Interviewer: The target is a lysozyme from Faecalibacterium prausnitzii, or possibly one domain of it: MSSLLDLANSEFEYEGQASYDRKQNLLQQLRLLTSTRKGSVPLDRDLGLDFSFVDRPIGVVRSLYAAQITEAISKYIPSLKIVEIKWSGGADGHFYPRVVVSDAG

The starting binder is a nanobody: QVQLVESGGGSVQAGGSLRLSCAASGVVSNIIMMGWFRQAPGKQREFVAAIIVGAPLTYYADSVKGRFTITRDNAKNTMYLQMDSLKPEDTAVYYCNAMRKESPHSRRHYWGQGTQVTVSS

Backbone model:
Amino acid sequence: MSSLLDLANSEFEYEGQASYDRKQNLLQQLRLLTSTRKGSVPLDRDLGLDFSFVDRPIGVVRSLYAAQITEAISKYIPSLKIVEIKWSGGADGHFYPRVVVSDAG
Amino acid sequence: QVQLVESGGGSVQAGGSLRLSCAASGVVSNIIMMGWFRQAPGKQREFVAAIIVGAPLTYYADSVKGRFTITRDNAKNTMYLQMDSLKPEDTAVYYCNAMRKESPHSRRHYWGQGTQVTVSS
Repeated sequence: MSSLLDLANSEFEYEGQASYDRKQNLLQQLRLLTSTRKGSVPLDRDLGLDFSFVDRPIGVVRSLYAAQITEAISKYIPSLKIVEIKWSGGADGHFYPRVVVSDAG
Repeated sequence: QVQLVESGGGSVQAGGSLRLSCAASGVVSNIIMMGWFRQAPGKQREFVAAIIVGAPLTYYADSVKGRFTITRDNAKNTMYLQMDSLKPEDTAVYYCNAMRKESPHSRRHYWGQGTQVTVSS
């Protein structure tokens, strides 16, 4: 059984010149975005992520996650862009992403 | 509403190279991901590679990593798969796939008709 919580607990890195306080605010927004299940906020059902695909082959899971988080950041945190997603394997069937973002410009 | 047309398949000897193309037409706005899958006779379709629209992100199956390179020309809505160091086990029908966001809550996958790649020893 895949660990759905690892996708919801994505790690984030910020590459930029923002102040400490702004960096922490951006990281908090990112954590909220990835820990919110899509459809769970009644007034904005597009907010959050959909993890229904976590039992598919790993290449498909990674690509679907990447597409979804790219779209979500573009919509909800448009001041950022994704530079890279690094993937770490831990325990069997346990994967988590580390998302590197920068200012969109 | 999205049409995908693959090209570039053919026969090569092991160690050779091929470049596949997939042209997307029709309603191509809101395509958020494109990719390649393949299916050998008697086997299930398997993931090969994907590219994300809107971010510099690509993904590969372990069996092709380091040998295949996926790229996209955003202006032409065309995706490419450069296949180097081909092996007989790469023999398959290769299918182009695109995922389009149809509405805030709906994503749909579109598929091409496939192109044959044959690698002989």

Where do they meet?

Designer: Mainly along the target's helical stretch from Gly59 to Glu71, with a strand from Ile82 to Ile85 on one side and Asp46 on the other. Numbering is sequential along each chain, without an antibody scheme. Every structure and binding effect here is computed, not measured in a laboratory.

Interviewer: Is the G54P/P104N variant predicted to bind more tightly than the starting design?

Designer: No, far less tightly, and no reliable complex emerges. Beforehand, the binder's Gly54 in CDR2 grazes target Thr70, and its Pro104 in CDR3 rests on target Asp46. Both mutations alter backbone freedom, but their effects can't be separated.

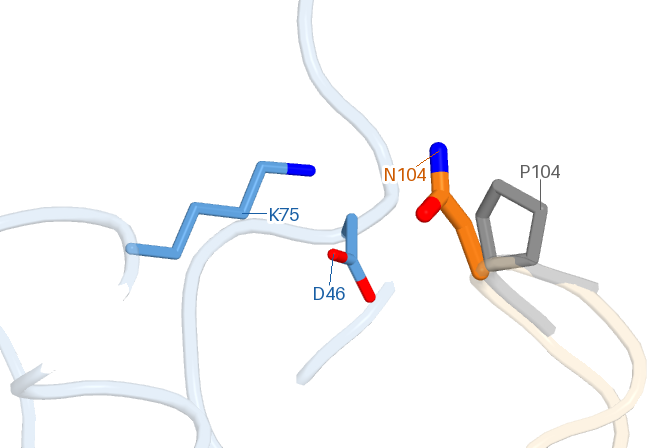
P104N is overlaid on the starting pose near target Asp46 and Lys75, with the old side chain gray, the new one orange and target residues blue. These views use one predicted model apiece and draw its polar contacts as dashes; the text counts only contacts that most of the models share.

Interviewer: Can I order I32L without worrying about losing binding?

Designer: Yes, predicted binding improves, and this becomes the running best. In CDR1, Ile32 only brushes target Ala67 and Glu71, while leucine settles against Glu71. Branching farther from the backbone may help it reach the nonpolar stem of that glutamate.

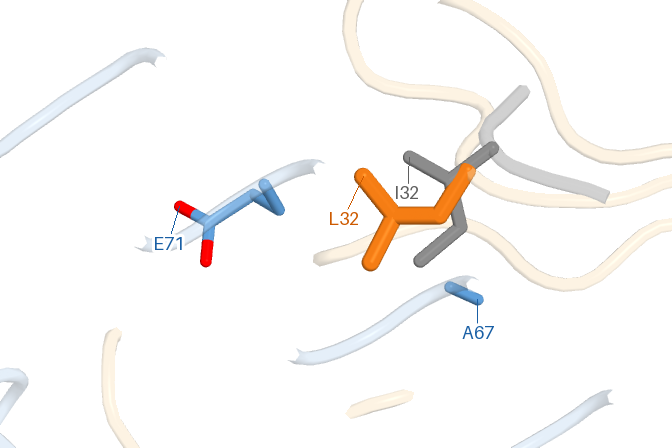
I32L is shown with target Ala67 and Glu71.

Interviewer: Tell me whether K101R affects binding.

Designer: It doesn't appear to in the prediction, so lysine stays. Either side chain at this CDR3 position forms salt bridges with target Asp46 and Glu71 and lies near the like-charged target Lys75.

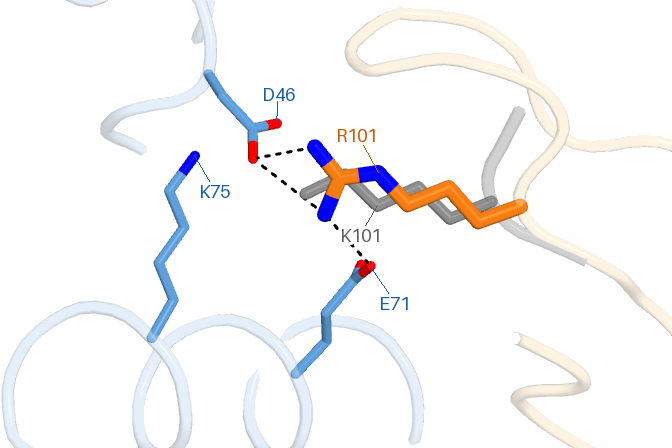
K101R is shown with target Asp46, Glu71 and Lys75.

Interviewer: Suppose someone swaps in P56I. Is that an upgrade?

Designer: No, a predicted downgrade. The binder's Pro56 lightly touches Ile82 and Val83 on the target strand, while isoleucine holds no lasting contact. Proline's ring may help shape CDR2 against that strand.

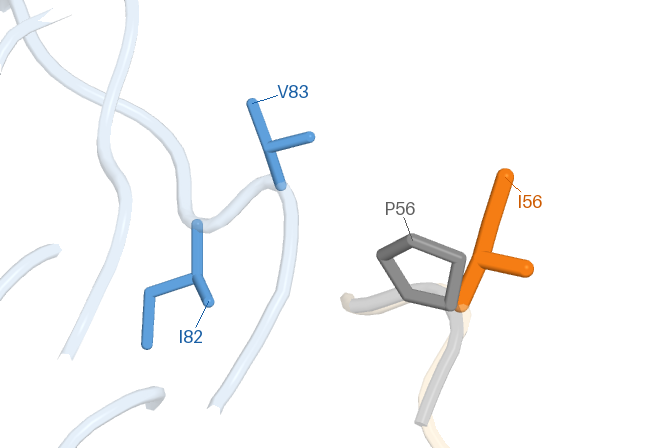
P56I is shown with target Ile82 and Val83.

Interviewer: Does P104V/H105G raise, lower or preserve binding?

Designer: It preserves predicted binding, and isn't carried forward. The binder's Pro104 and His105 lean on target Asp46 and Arg45 respectively, whereas their replacements only skim that pair. This part of CDR3 seems to contribute little.

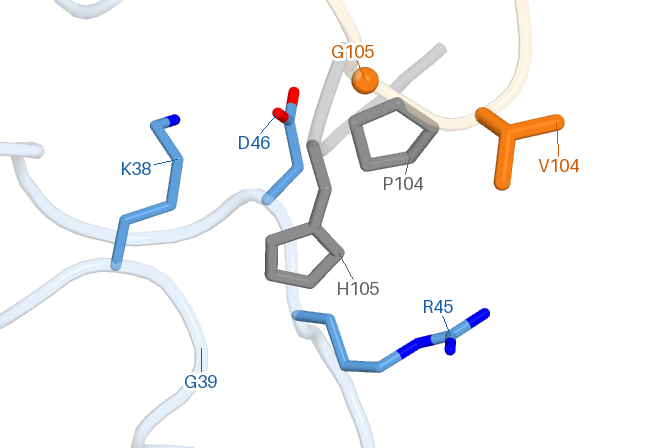
P104V/H105G is shown with target Lys38, Gly39, Arg45 and Asp46.

Interviewer: Does L32K/L57I bind more tightly than the running best?

Designer: No, modelled binding is much weaker, with no dependable placement. The binder gives up Leu32, against target Glu71, and Leu57, against target Ile82, Glu84 and Ile85. Lysine might seem a natural partner for glutamate, but this pair can't tell us what it does alone.

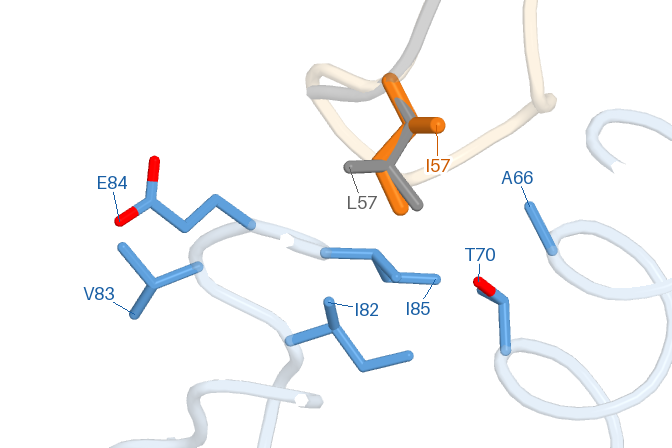
L57I is overlaid on the running best's pose near target Thr70 and Ile82 to Ile85.

Interviewer: Is P104V alone expected to bind more tightly?

Designer: No, about as tightly, so proline stays. Valine sits against target Asp46 just as proline does, suggesting the ring isn't essential there.

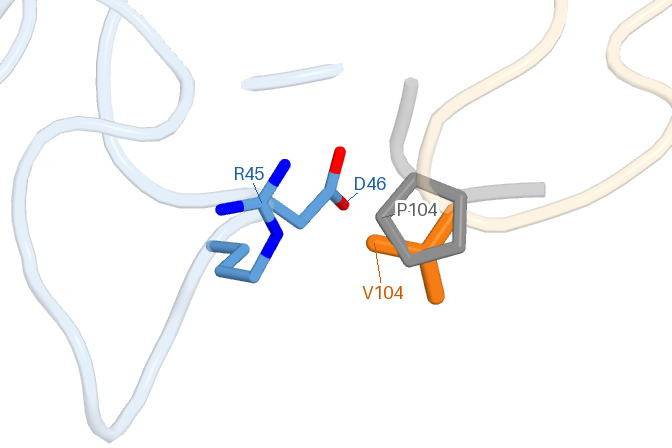
P104V is shown with target Arg45 and Asp46.

Interviewer: Can I order K101R/R107Y without losing binding?

Designer: Yes, binding is predicted to improve, and both mutations join I32L in the running best. In CDR3, Arg107 pairs with target Asp46 but sits near the positive target Lys38. Tyrosine instead lies against target Pro42 and Gln68 and hydrogen-bonds to Glu71. The binder's Arg101 keeps the Glu71 salt bridge, loses the Asp46 one and approaches the like-charged target Arg37.

The binder also repositions, bringing its His109 and Trp111 onto target Leu47 and its Phe37 onto target Leu49. Since K101R alone changes little, I infer that the aromatic ring drives the gain, though the mutations may cooperate.

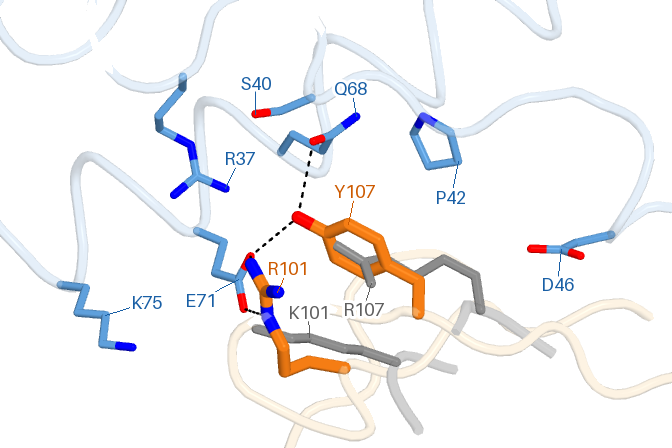
K101R/R107Y is shown with target Arg37, Pro42, Asp46, Gln68 and Glu71.

Interviewer: Tell me whether A55P/L57F affects binding.

Designer: It seems to: predicted binding weakens sharply, leaving no trustworthy complex. In the running best, Ala55 meets target Thr70 and Leu57 lies along the target strand. Proline could distort CDR2, or phenylalanine could crowd the strand.

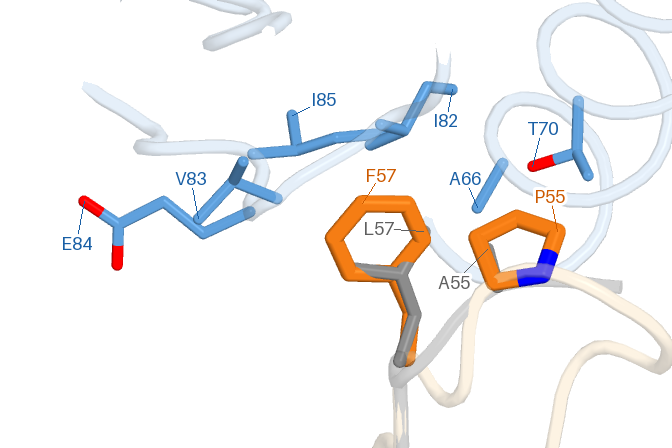
A55P/L57F is overlaid on the running best's pose near target Thr70 and Ile82 to Ile85.

Interviewer: Would L57P/R101K be an upgrade?

Designer: No, a large predicted downgrade, with no settled binding position. The binder trades away Leu57, on the target strand, and Arg101, paired with target Glu71. Lysine serves at 101 in earlier designs, so I suspect proline, which is shorter and stiffer than leucine, though that is unproven.

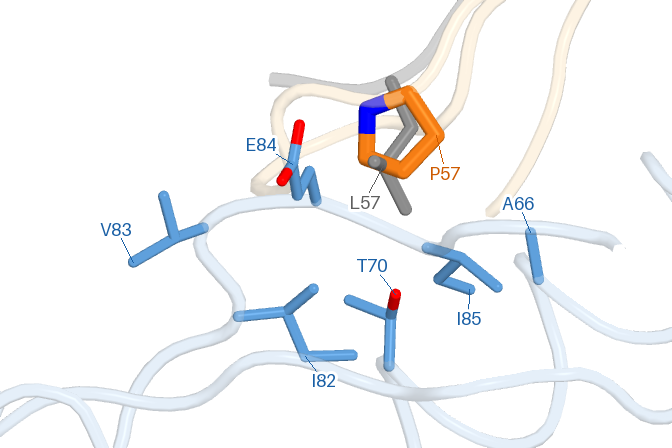
L57P is overlaid on the running best's pose near target Ile82, Glu84 and Ile85.

Interviewer: Does A50E raise, lower or preserve binding?

Designer: It lowers predicted binding greatly. Ala50, at the base of CDR2, scarcely reaches target Ser63. Glutamate hydrogen-bonds to that serine, but the binder moves, and its framework loses hold: Phe47 leaves target Gly59 and Val60, and Phe37 leaves target Leu49. New contacts with target Ala67 and Lys38 don't compensate. There seems to be little room here for a large, charged side chain.

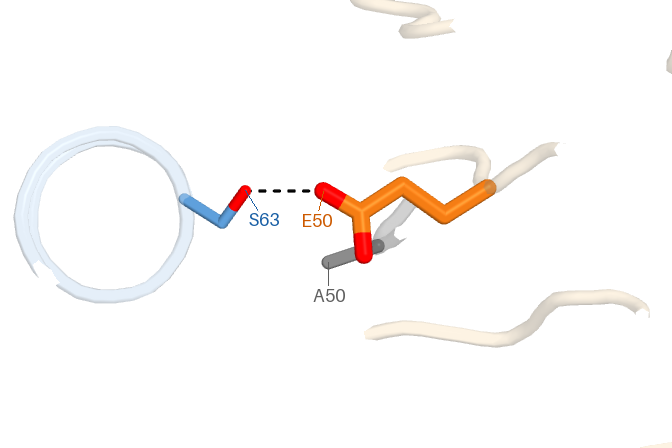
A50E is shown with target Ser63.

Interviewer: Does V53G/L57A bind more tightly than the running best?

Designer: No, computed binding is far weaker, and the binder finds no convincing position. Its Val53 only brushes target Thr70, but its Leu57 covers target Ile82, Glu84 and Ile85. Trimming both could remove nonpolar contact and loosen CDR2.

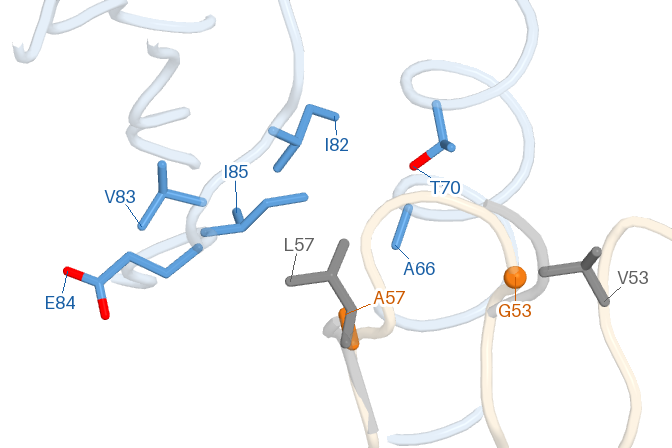
V53G/L57A is overlaid on the running best's pose near target Thr70 and Ile82 to Ile85.

Interviewer: Is L32I/A50V predicted to bind more tightly?

Designer: No, much less tightly. The binder's residue 32 trades target Glu71 for Ala67. Val50 presses on target Ser63, while the binder's Ile52 loses that serine and its Phe37 loses target Leu49. Crowding at 50 would fit the glutamate result, but undoing I32L may also cost something.

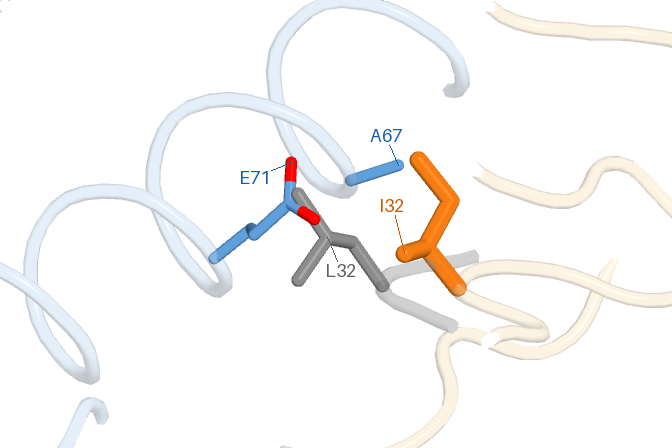
L32I is shown with target Ala67 and Glu71.

Interviewer: Can I order A55V/Y107Q without losing binding?

Designer: No, predicted binding drops steeply. The binder's Val55 keeps alanine's contact with target Thr70, but Gln107 retains none of tyrosine's hold on target Pro42, Gln68 and Glu71. The binder shifts, losing contacts with target Leu47, Leu49 and Ile82. The missing ring is my suspect, although valine isn't cleared.

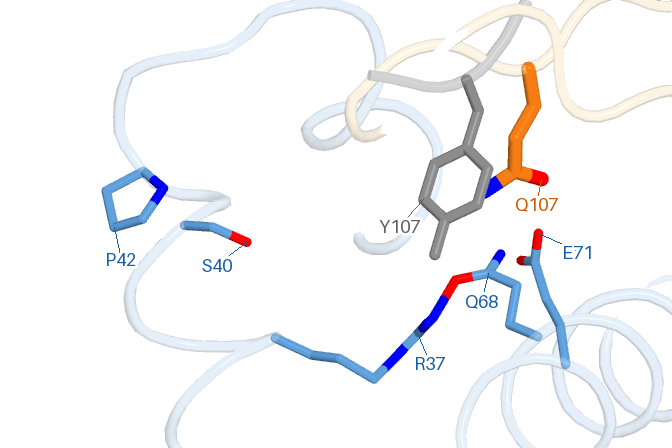
Y107Q is shown with target Pro42, Gln68 and Glu71.

Interviewer: Tell me whether P56F/L57M affects binding.

Designer: It seems to: modelled binding weakens greatly. The binder's Phe56 loses proline's contact with target Val83, and Met57 keeps target Ile82 and Ile85 but drops Glu84. The binder moves, and its Phe37 and His109 leave target Leu49 and Leu47. Disturbing CDR2 apparently unsettles distant contacts too.

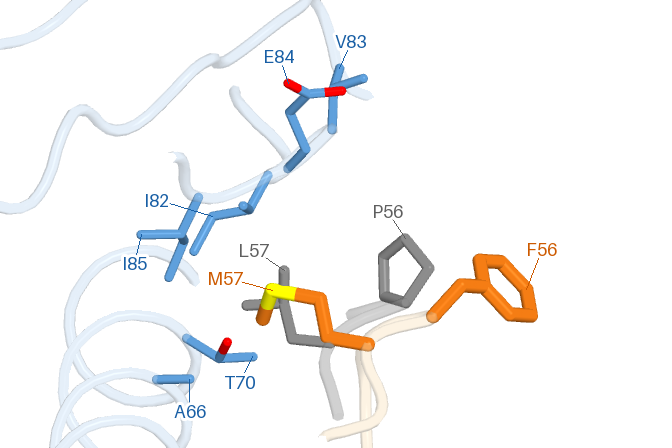
P56F/L57M is shown with target Ile82, Val83, Glu84 and Ile85.

Interviewer: Would L32I/Y107F be an upgrade?

Designer: No, more of a wash in the prediction, so neither is kept. The binder's Phe107 stays on target Gln68 but loses Pro42 and the Glu71 hydrogen bond. Its Ile32 now contacts both target Ala67 and Glu71, and its Met99 gains Gln68. Tyrosine's hydroxyl looks dispensable in this setting, and the tolerance of isoleucine points toward Val50 as the problem in L32I/A50V.

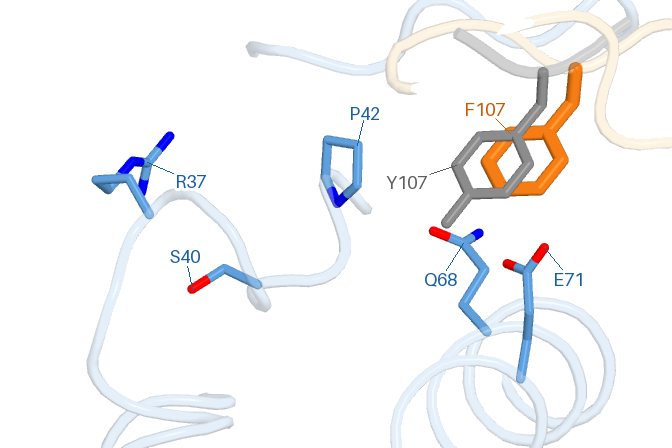
Y107F is shown with target Pro42, Gln68 and Glu71.

Interviewer: Does R101H/Y107H raise, lower or preserve binding?

Designer: It lowers predicted binding. The binder's His101 replaces the salt bridge to target Glu71 with hydrogen bonds to Asp46 and Glu71. Its His107 keeps target Gln68 and the Glu71 hydrogen bond but loses Pro42. Its Phe37 and Trp111 also leave target Leu49 and Leu47. Hydrogen bonds apparently can't make up for a lost charge and a smaller, more polar ring together.

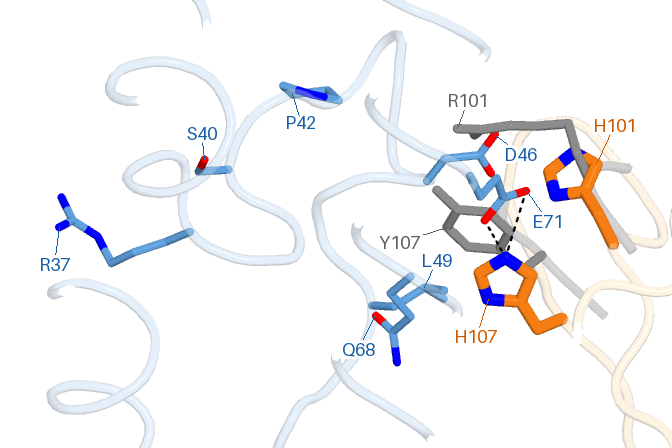
R101H/Y107H is shown with target Pro42, Asp46, Gln68 and Glu71.

Interviewer: Does L57I alone bind more tightly than the running best?

Designer: No, predicted binding is weaker. Isoleucine keeps target Ile82 and Ile85 but loses Glu84. The binder shifts, its Tyr59 gaining a hydrogen bond to target Trp87 while its Phe37 and His109 leave target Leu49 and Leu47. Isoleucine and leucine are the same size, so shape seems to matter here.

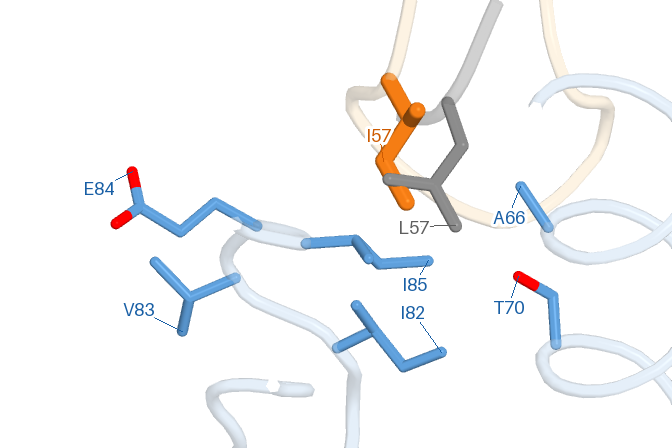
L57I is shown with target Ile82, Glu84 and Ile85.

Interviewer: Which design comes out best overall?

Designer: I32L/K101R/R107Y. It is predicted to bind far better than the start, with moderate confidence in the modelled interface.

Its sequence is: QVQLVESGGGSVQAGGSLRLSCAASGVVSNILMMGWFRQAPGKQREFVAAIIVGAPLTYYADSVKGRFTITRDNAKNTMYLQMDSLKPEDTAVYYCNAMRRESPHSYRHYWGQGTQVTVSS

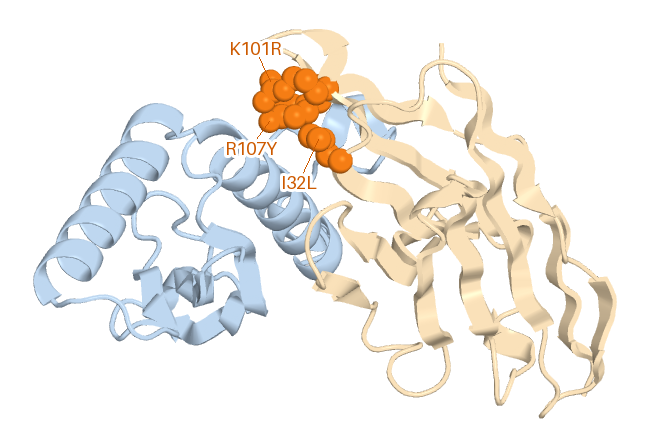
The whole final complex shows the target in pale blue, the binder in pale orange and the mutated side chains as orange spheres.

Interviewer: So what does this target want from a binder?

Designer: The predictions favor nonpolar coverage of its helix and strand. In the binder's CDR2, that means Leu57 along target Ile82 to Ile85, Pro56 beside it and a small Ala50 facing target Ser63. The binder's Met33, Ile52 and Tyr59 line the helix, and its framework Phe37 and Phe47 cover target Val60, though none of these is varied.

Around target Gln68 and Glu71, they favor tyrosine or phenylalanine at binder position 107, a positive charge at 101, and leucine at 32, with isoleucine tolerated alongside Phe107. Binder positions 104 and 105 look more forgiving.

They argue against enlarging Ala50, replacing Pro56 or Leu57, or putting a smaller polar residue at 107, although some of that evidence comes from paired mutations. A new hydrogen bond is a poor trade when the binder loses its nonpolar contacts around target Leu47, Leu49 or Val60.